# Mutating a nanobody against a Brevundimonas DNA-binding protein

The target was a DNA-binding protein, or possibly one domain of it, from an unclassified Brevundimonas.

Target sequence: MSLTYPNVGGAFGALETMSTKQAGRLLGLSHRTLEDWRLKGLGPRFLKLGRRVRYRLADIAAYQDGCTFANTGEALAA

The site was largely helical, with loops alongside, and the binder was a 117-residue nanobody (VHH).

Starting binder: QVQLQESGGGLVQPGGSLRLSCAASGSISNIPFMGWYRQAPGKQREPVAISMSRGGTDYAEPVKGRFTISRDNAQNKVYLQMNSLKPEDTAVYYCWLYQSKSGRQSWGQGTQVTVSS

Here is the predicted structure of the unmutated complex.
């Protein structure tokens, strides 16, 4: 099971972080794309906890919001 | 604050199907994550399925291939189609969402699903 367990401290923010594979499934991307993006300084922000990489829900959501554009011209200028 | 109300729970025999529905009091098109959790008697609440707006889905391992989450942004509803139900799926099922900027989560009041012969 790749989902973060919901009972983190009993708080309603229980699903705070996820693995690279889980983030890929939710974004519709291969985990290898996310891995490559981390090396290139692209994509969602991430936590580096020693050798482990975790993605916060907030950072995945913020990444998607930043990819939302009114038209193609706006997207190219970004 | 978006309010969530579940429906569609009930008693079903093993191998049966149910479709859970979650009605939101406001627009869900900009809600990045919505999903379903469940809590069985004597156990902790656990994730079942998560859907990202304009993205994909993810499922807990015990339900993969049997459960399907979907969104209807036009009607502000989220669904959980549950097939091939097993006694271990017996739980209260909760609709859930996560709001991007506030970081706030909202929970429904839950709907009981009981799988028993």
């Amino acid at each position: 099971m790749s989902l973060t367990y919901p009972n983190v401290g009993g708080a309603f923010g229980a699903l705070e972080t996820m693995s690279t594979k889980q983030a890929g499934r939710l974004l519709g991307l291969s985990h290898r794309t996310l891995e490559d993006w981390r090396l290139k300084g692209l994509g969602p922000r991430f936590l580096k906890l020693g050798r482990r990489v975790r993605y916060r829900l907030a950072d995945i959501a913020a990444y998607q919001d930043g990819c939302t554009f009114a038209n193609t011209g706006e997207a190219l200028a970004a | 604050q978006v309010q969530l109300q579940e429906s569609g729970g009930g008693l079903v025999q093993p191998g049966g199907s149910l479709r859970l529905s979650c009605a939101a009091s406001g627009s869900i098109s900009n809600i990045p994550f919505m999903g379903w959790y469940r809590q069985a008697p004597g156990k902790q609440r656990e994730p079942v399925a998560i859907s990202m707006s304009r993205g994909g889905t993810d499922y807990a391992e015990p339900v993969k291939g049997r459960f399907t989450i979907s969104r209807d942004n036009a009607q502000n509803k989220v669904y959980l189609q549950m097939n091939s139900l097993k006694p271990e799926d017996t739980a209260v099922y909760y609709c859930w969402l996560y709001q991007s900027k506030s970081g706030r989560q909202s929970w429904g009041q839950g709907t009981q699903v009981t799988v028993s012969s």

Numbering runs sequentially along each chain and follows no antibody scheme. The target's helices presented a hydrophobic surface of Leu26, Leu27, Leu57, Ile60 and Ala61, together with polar Arg25, Gln64 and Asp65. The starting binder covered it with its three variable loops, CDR1 to CDR3, and its framework made further contacts with the target.

Every structure and outcome here reflects a prediction model's view of the interface, and none was measured in a lab. Each step mutated the best design so far, called the parent, and was judged against it.

## 1. D58G and W96F

For D58G with W96F, predicted binding to the target was far lower, and the parent stayed. The binder's Asp58 had formed a salt bridge with target Arg25 and rested against Leu26, while its Trp96 had covered target Leu57. The variant could not be placed reliably. Losing the charge or shrinking the ring could have been responsible, and this step did not separate them.

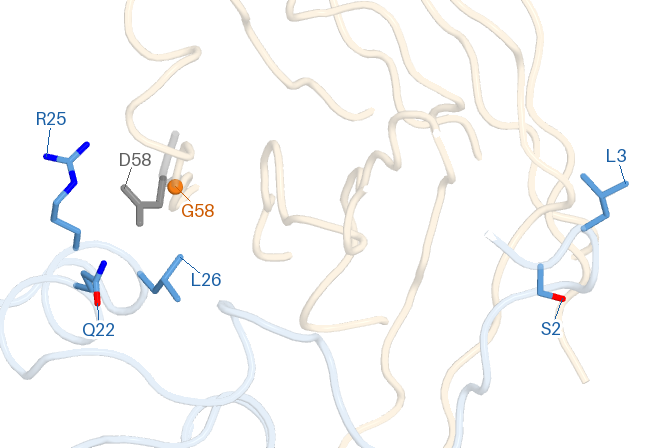
D58G is shown near target Gln22, Arg25 and Leu26, with the old residue in gray, the new in orange and the target's residues in blue. These views use one predicted model apiece and draw its polar contacts as dashes; the text goes by what most predictions agree on, which may be fewer bonds.

## 2. Y98V

Y98V was predicted to destabilize the complex greatly and was dropped. In CDR3, Tyr98 had lain against target Leu57 and Ala58, but with valine no dependable binding arrangement emerged. A short, branched side chain probably could not span the surface that the ring had covered, despite being hydrophobic.

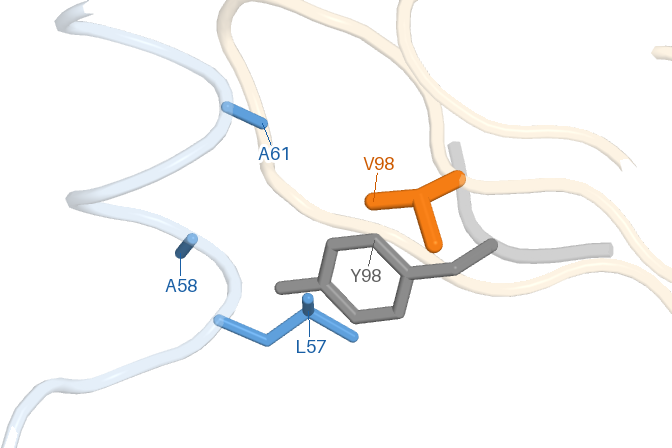
Y98V is shown beside target Leu57, Ala58 and Ala61.

## 3. G56D

In the G56D variant, the binder's modelled hold was much weaker, so glycine stayed. Gly56 in CDR2 had made a backbone-to-backbone hydrogen bond with target Leu26, whereas the variant's placement was uncertain. Such a bond brings two main chains close together, and an added side chain may have crowded them or altered the loop's turn.

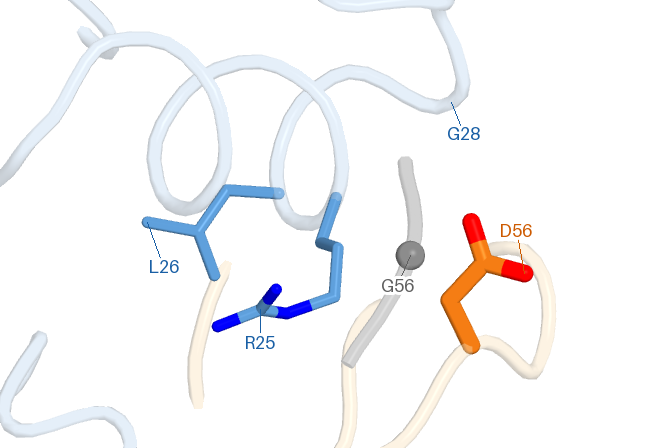
G56D is shown near target Arg25, Leu26 and Gly28.

## 4. Y98R

Compared with the parent, the binder carrying Y98R showed a predicted loss of affinity and was set aside. Arginine still reached target Leu57 and Ala58, but binder Phe33 lost contact with target Leu26. The penalty was milder than for valine, suggesting that a long side chain could partly replace the ring's broad face.

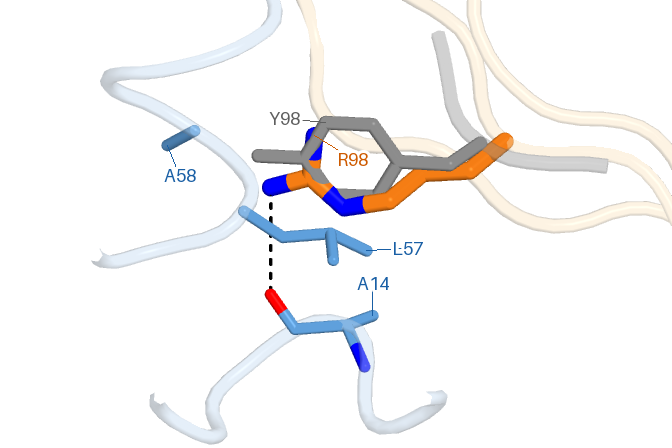
Y98R is shown with target Ala14, Leu57 and Ala58.

## 5. Q105H

For Q105H, predicted binding was higher, and the variant became the parent. Gln105 in CDR3 had only grazed target Ala14. Histidine settled against it and hydrogen-bonded to target Glu16, while the binder shifted and its Phe33 gained contact with target Met18. A compact, polar ring can pack and hydrogen-bond at once, which plausibly suited this target loop.

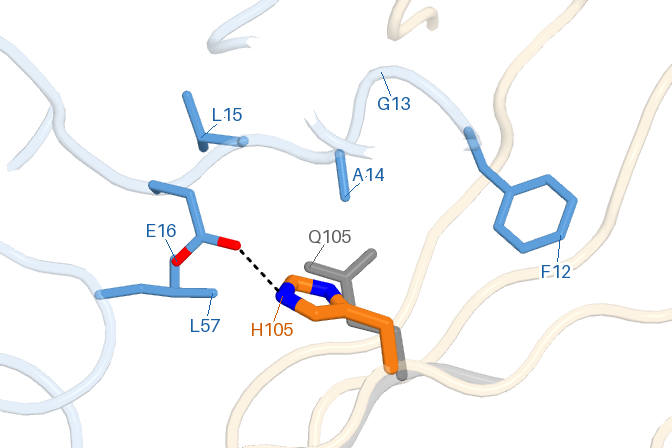
Q105H is shown beside the target loop from Phe12 to Glu16.

## 6. G103E and H105Q

Together, G103E and H105Q destabilized the computed complex, and neither was kept. Binder position 103 made no lasting contact as either residue. The restored Gln105 gave up target Ala14 and Glu16 and merely brushed Phe12 and Gly13. Binder Phe33 also lost target Met18, and binder Tyr37 lost both packing on target Ala14 and a hydrogen bond to the Leu15 backbone. This pointed toward the reversion, although G103E could have contributed.

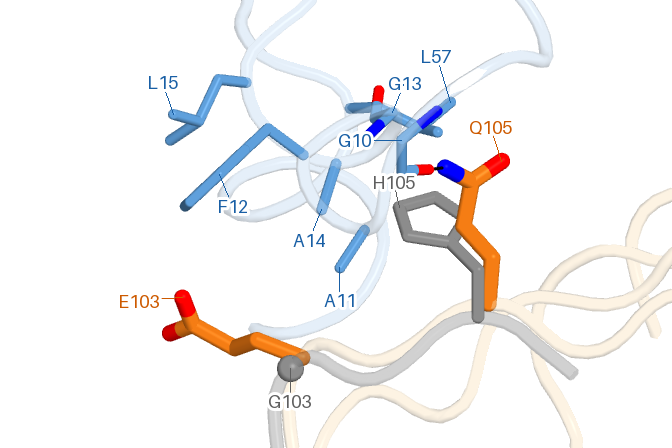
H105Q and G103E are shown with target Phe12, Gly13, Ala14 and Leu15.

## 7. N30R and M52L

With N30R and M52L, the binder's predicted hold was stronger, and both were carried forward. Position 30 in CDR1 had no consistent partner before or after. Leu52 in CDR2 met target Leu26, Leu27, Ile60 and Gln64, just as methionine had.

The gains lay elsewhere: binder Pro47 met target Leu3, and binder Arg54 added a backbone hydrogen bond to target Gln64 and a salt bridge with Asp65. The loops may have seated better, but neither mutation could be credited alone.

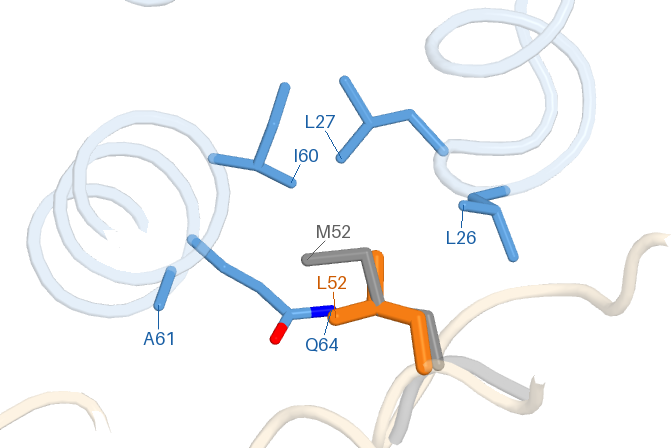
M52L is shown among target Leu26, Leu27, Ile60 and Gln64.

## 8. H105Q

Relative to the parent, the binder carrying H105Q alone lost predicted affinity, so histidine remained. Glutamine traded the contacts with target Ala14 and Glu16 for a hydrogen bond to the Phe12 backbone. Binder Ser53 gained a hydrogen bond to target Gln64, but binder Tyr37 and Arg54 lost theirs to target Leu15 and Gln64, respectively. This isolated reversion supported the value of histidine in a second background.

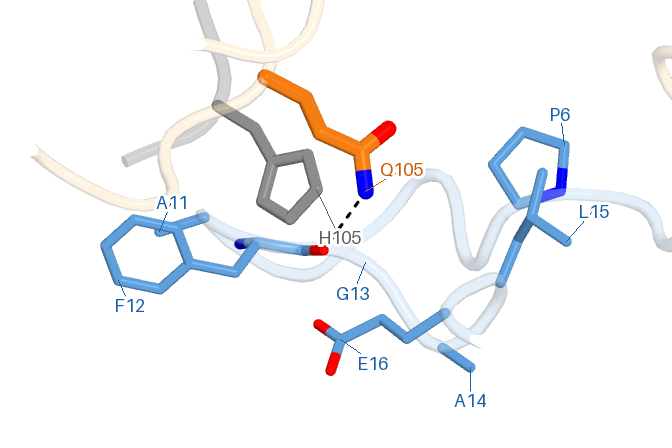
H105Q is shown near target Phe12, Ala14 and Glu16.

## 9. F33L and R54M

For F33L with R54M, computed binding was far lower, and the pair was discarded. Binder Phe33 had nestled against target Met18, Leu57 and Ile60, while binder Arg54 had engaged target Gln64, Asp65 and Thr68. No convincing complex was found for the variant. Reduced hydrophobic bulk, the loss of arginine's polar bonds, or both could explain this.

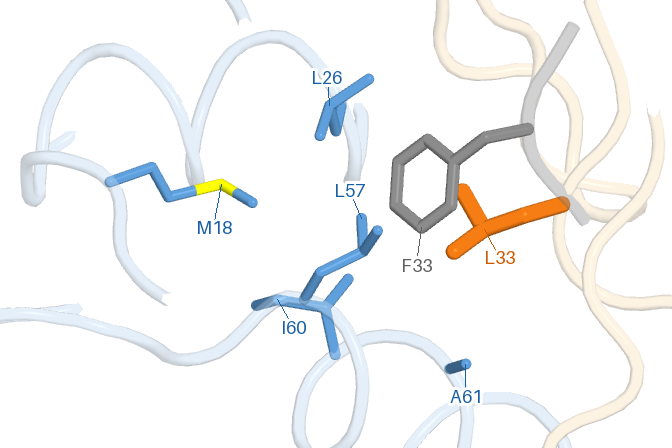
F33L is shown with target Met18, Leu57 and Ile60.

## 10. S102T

S102T left the predicted stability of the complex about the same and was not adopted. Neither serine nor threonine at this CDR3 position touched the target consistently, which fitted the neutral result. Binder Arg54 stopped packing against target Gln64, at no evident cost.

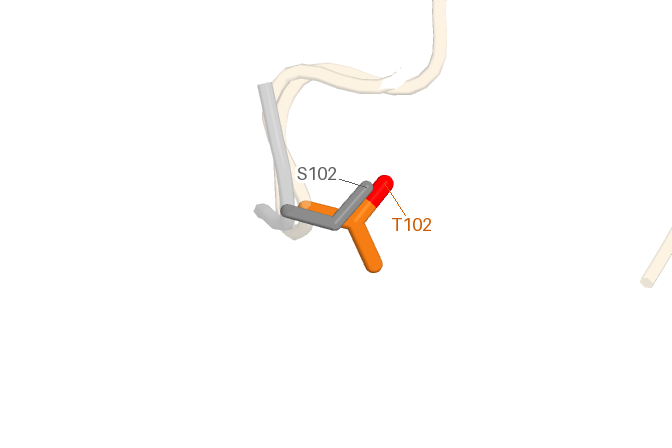
S102T is shown with no target residue close enough to draw.

## 11. F33Y and G55S

In the variant with F33Y and G55S, the expected hold was much weaker, and the parent stood. Binder Phe33 had faced target Met18, Leu57 and Ile60, and binder Gly55 had skimmed target Leu26 and Gln64. The variant had no trustworthy placement. Tyrosine may have pushed a hydroxyl into nonpolar surroundings, or serine may have strained the CDR2 turn.

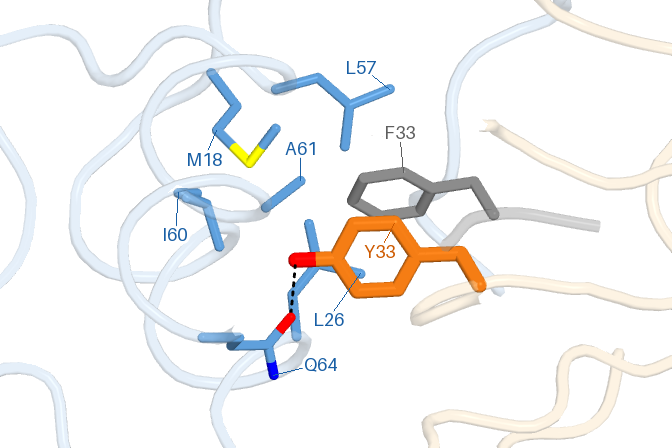
F33Y is shown among target Met18, Leu26, Leu57 and Ile60.

## 12. I28F

Compared with the parent, the binder carrying I28F gained predicted affinity and replaced it. Neither residue at this CDR1 position had a steady target partner. However, binder Arg30 now hydrogen-bonded to target Gln64 and formed a salt bridge with Asp65, and binder Asp58 gained a hydrogen bond to target Gln22.

In exchange, binder Pro47, Ile50 and Arg54 lost packing against target Leu3, Leu26 and Gln64, respectively. Phenylalanine may have reshaped CDR1 and turned Arg30 toward the target, though the contacts did not reveal how.

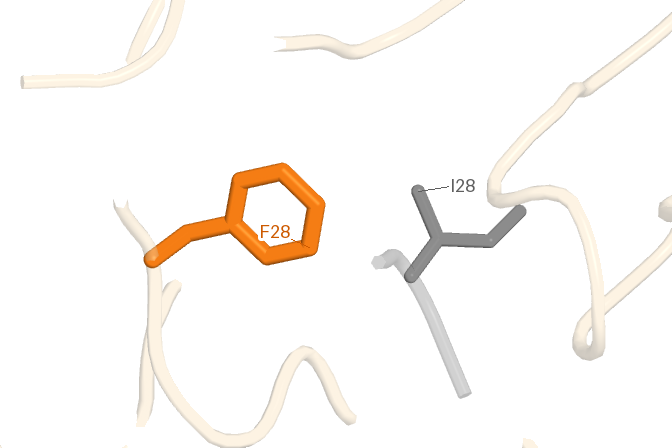
I28F is shown with the old binder laid onto the new pose and no target residue near enough to draw.

## 13. T57S

For T57S, predicted binding was roughly steady, and threonine was retained. Both residues made only glancing contact with target Arg25 and Leu26, so threonine's methyl group appeared dispensable. Binder Pro47 and Asp58 picked up contact with target Leu3 without clear benefit.

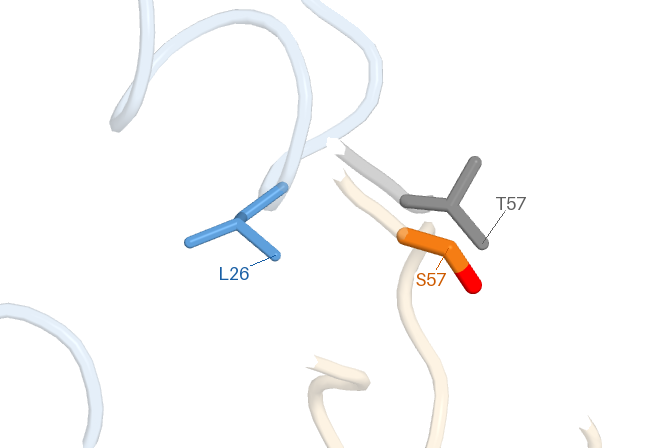
T57S is shown beside target Leu26.

## 14. L52F

L52F strongly destabilized the modelled complex and was rejected. Phenylalanine kept leucine's contacts with target Leu26, Leu27 and Gln64 and added Ile60 and Ala61. Yet binder Tyr37 lost target Ala14, and binder Arg54 lost its backbone hydrogen bond to target Gln64. The bulkier ring probably displaced other parts of the interface, so touching more of the target did not mean fitting it better.

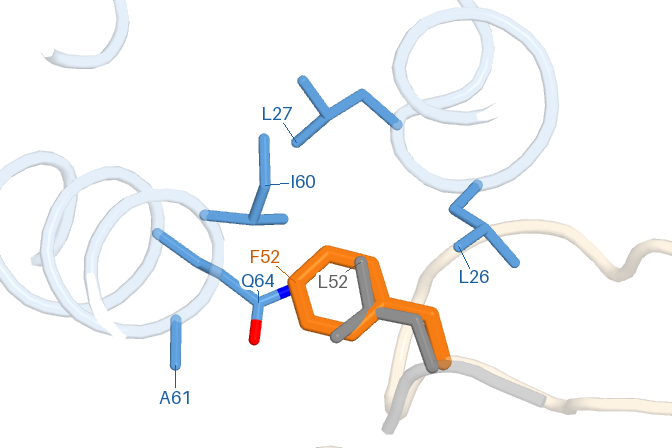
L52F is shown among target Leu26, Leu27, Ile60, Ala61 and Gln64.

## 15. W96Y

In the W96Y variant, the predicted hold was far weaker, so tryptophan stayed. Trp96 in CDR3 had bridged target Ala14 and Leu57, and with tyrosine the binder could not be positioned with confidence. The large double ring was probably needed to span loop and helix, a reading also consistent with step 1.

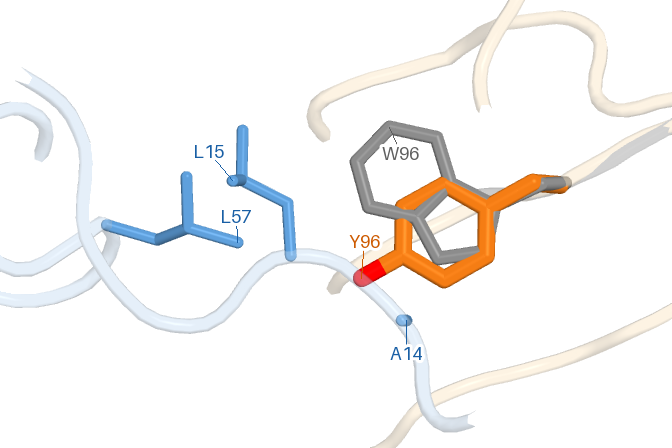
W96Y is shown near target Ala14, Leu15 and Leu57, with the variant laid onto the parent's pose.

## 16. T57P

Against the parent, the binder carrying T57P showed a large predicted loss of affinity and was not kept. Binder Thr57 had scarcely met target Arg25 and Leu26, yet proline left no reliable bound arrangement. Since serine was tolerated, the likely cause was the backbone. Proline restricts it and removes an amide hydrogen, which could have disturbed the binder's neighbouring Gly56 and Asp58.

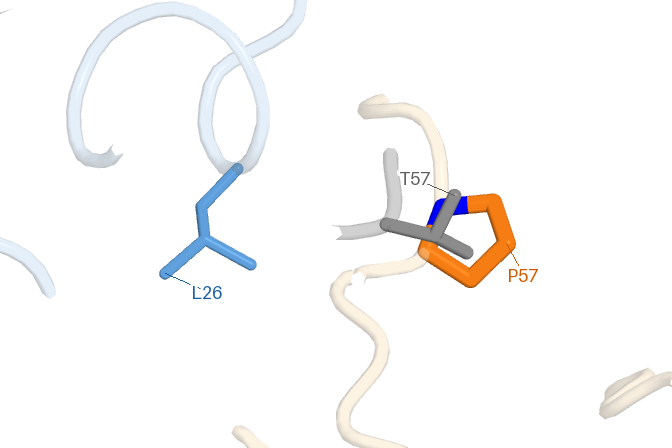
T57P is shown beside target Leu26.

## The final design

The best design came from step 12 and carried I28F, N30R, M52L and Q105H. Its predicted binding was far better than the starting binder's, and its interface was modelled with confidence.

Final binder: QVQLQESGGGLVQPGGSLRLSCAASGSFSRIPFMGWYRQAPGKQREPVAISLSRGGTDYAEPVKGRFTISRDNAQNKVYLQMNSLKPEDTAVYYCWLYQSKSGRHSWGQGTQVTVSS

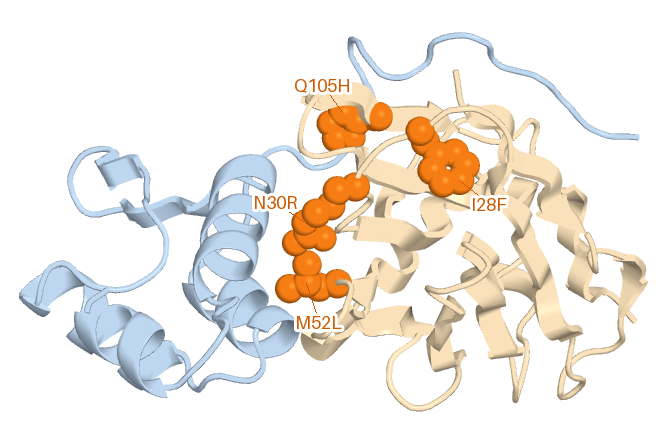
The whole final complex is shown with the target in pale blue, the binder in pale orange and the side chains that differ from the start as orange spheres.

## What this target wants from a binder

The predictions favored a closely fitted hydrophobic centre. On the binder, this meant large aromatics at Trp96 and Tyr98 over target Leu57, and a medium aliphatic residue such as Leu52 against target Leu26 and Leu27. Binder Phe33 covered target Met18, Leu57 and Ile60, although it was never mutated alone.

Around that centre, the predictions favored histidine at binder position 105, facing target Ala14 and Glu16, and glycine at 56, bonded to the backbone of target Leu26. The best model also paired binder Asp58 with target Arg25 and binder Arg30 with target Asp65, though neither charge was tested in isolation. Phenylalanine at binder position 28 seemed to help indirectly.

The changes to avoid in the binder, by these predictions, were smaller or non-aromatic replacements for the rings at 96 and 98, a bulky ring at 52, glutamine at 105, aspartate at 56 and proline at 57.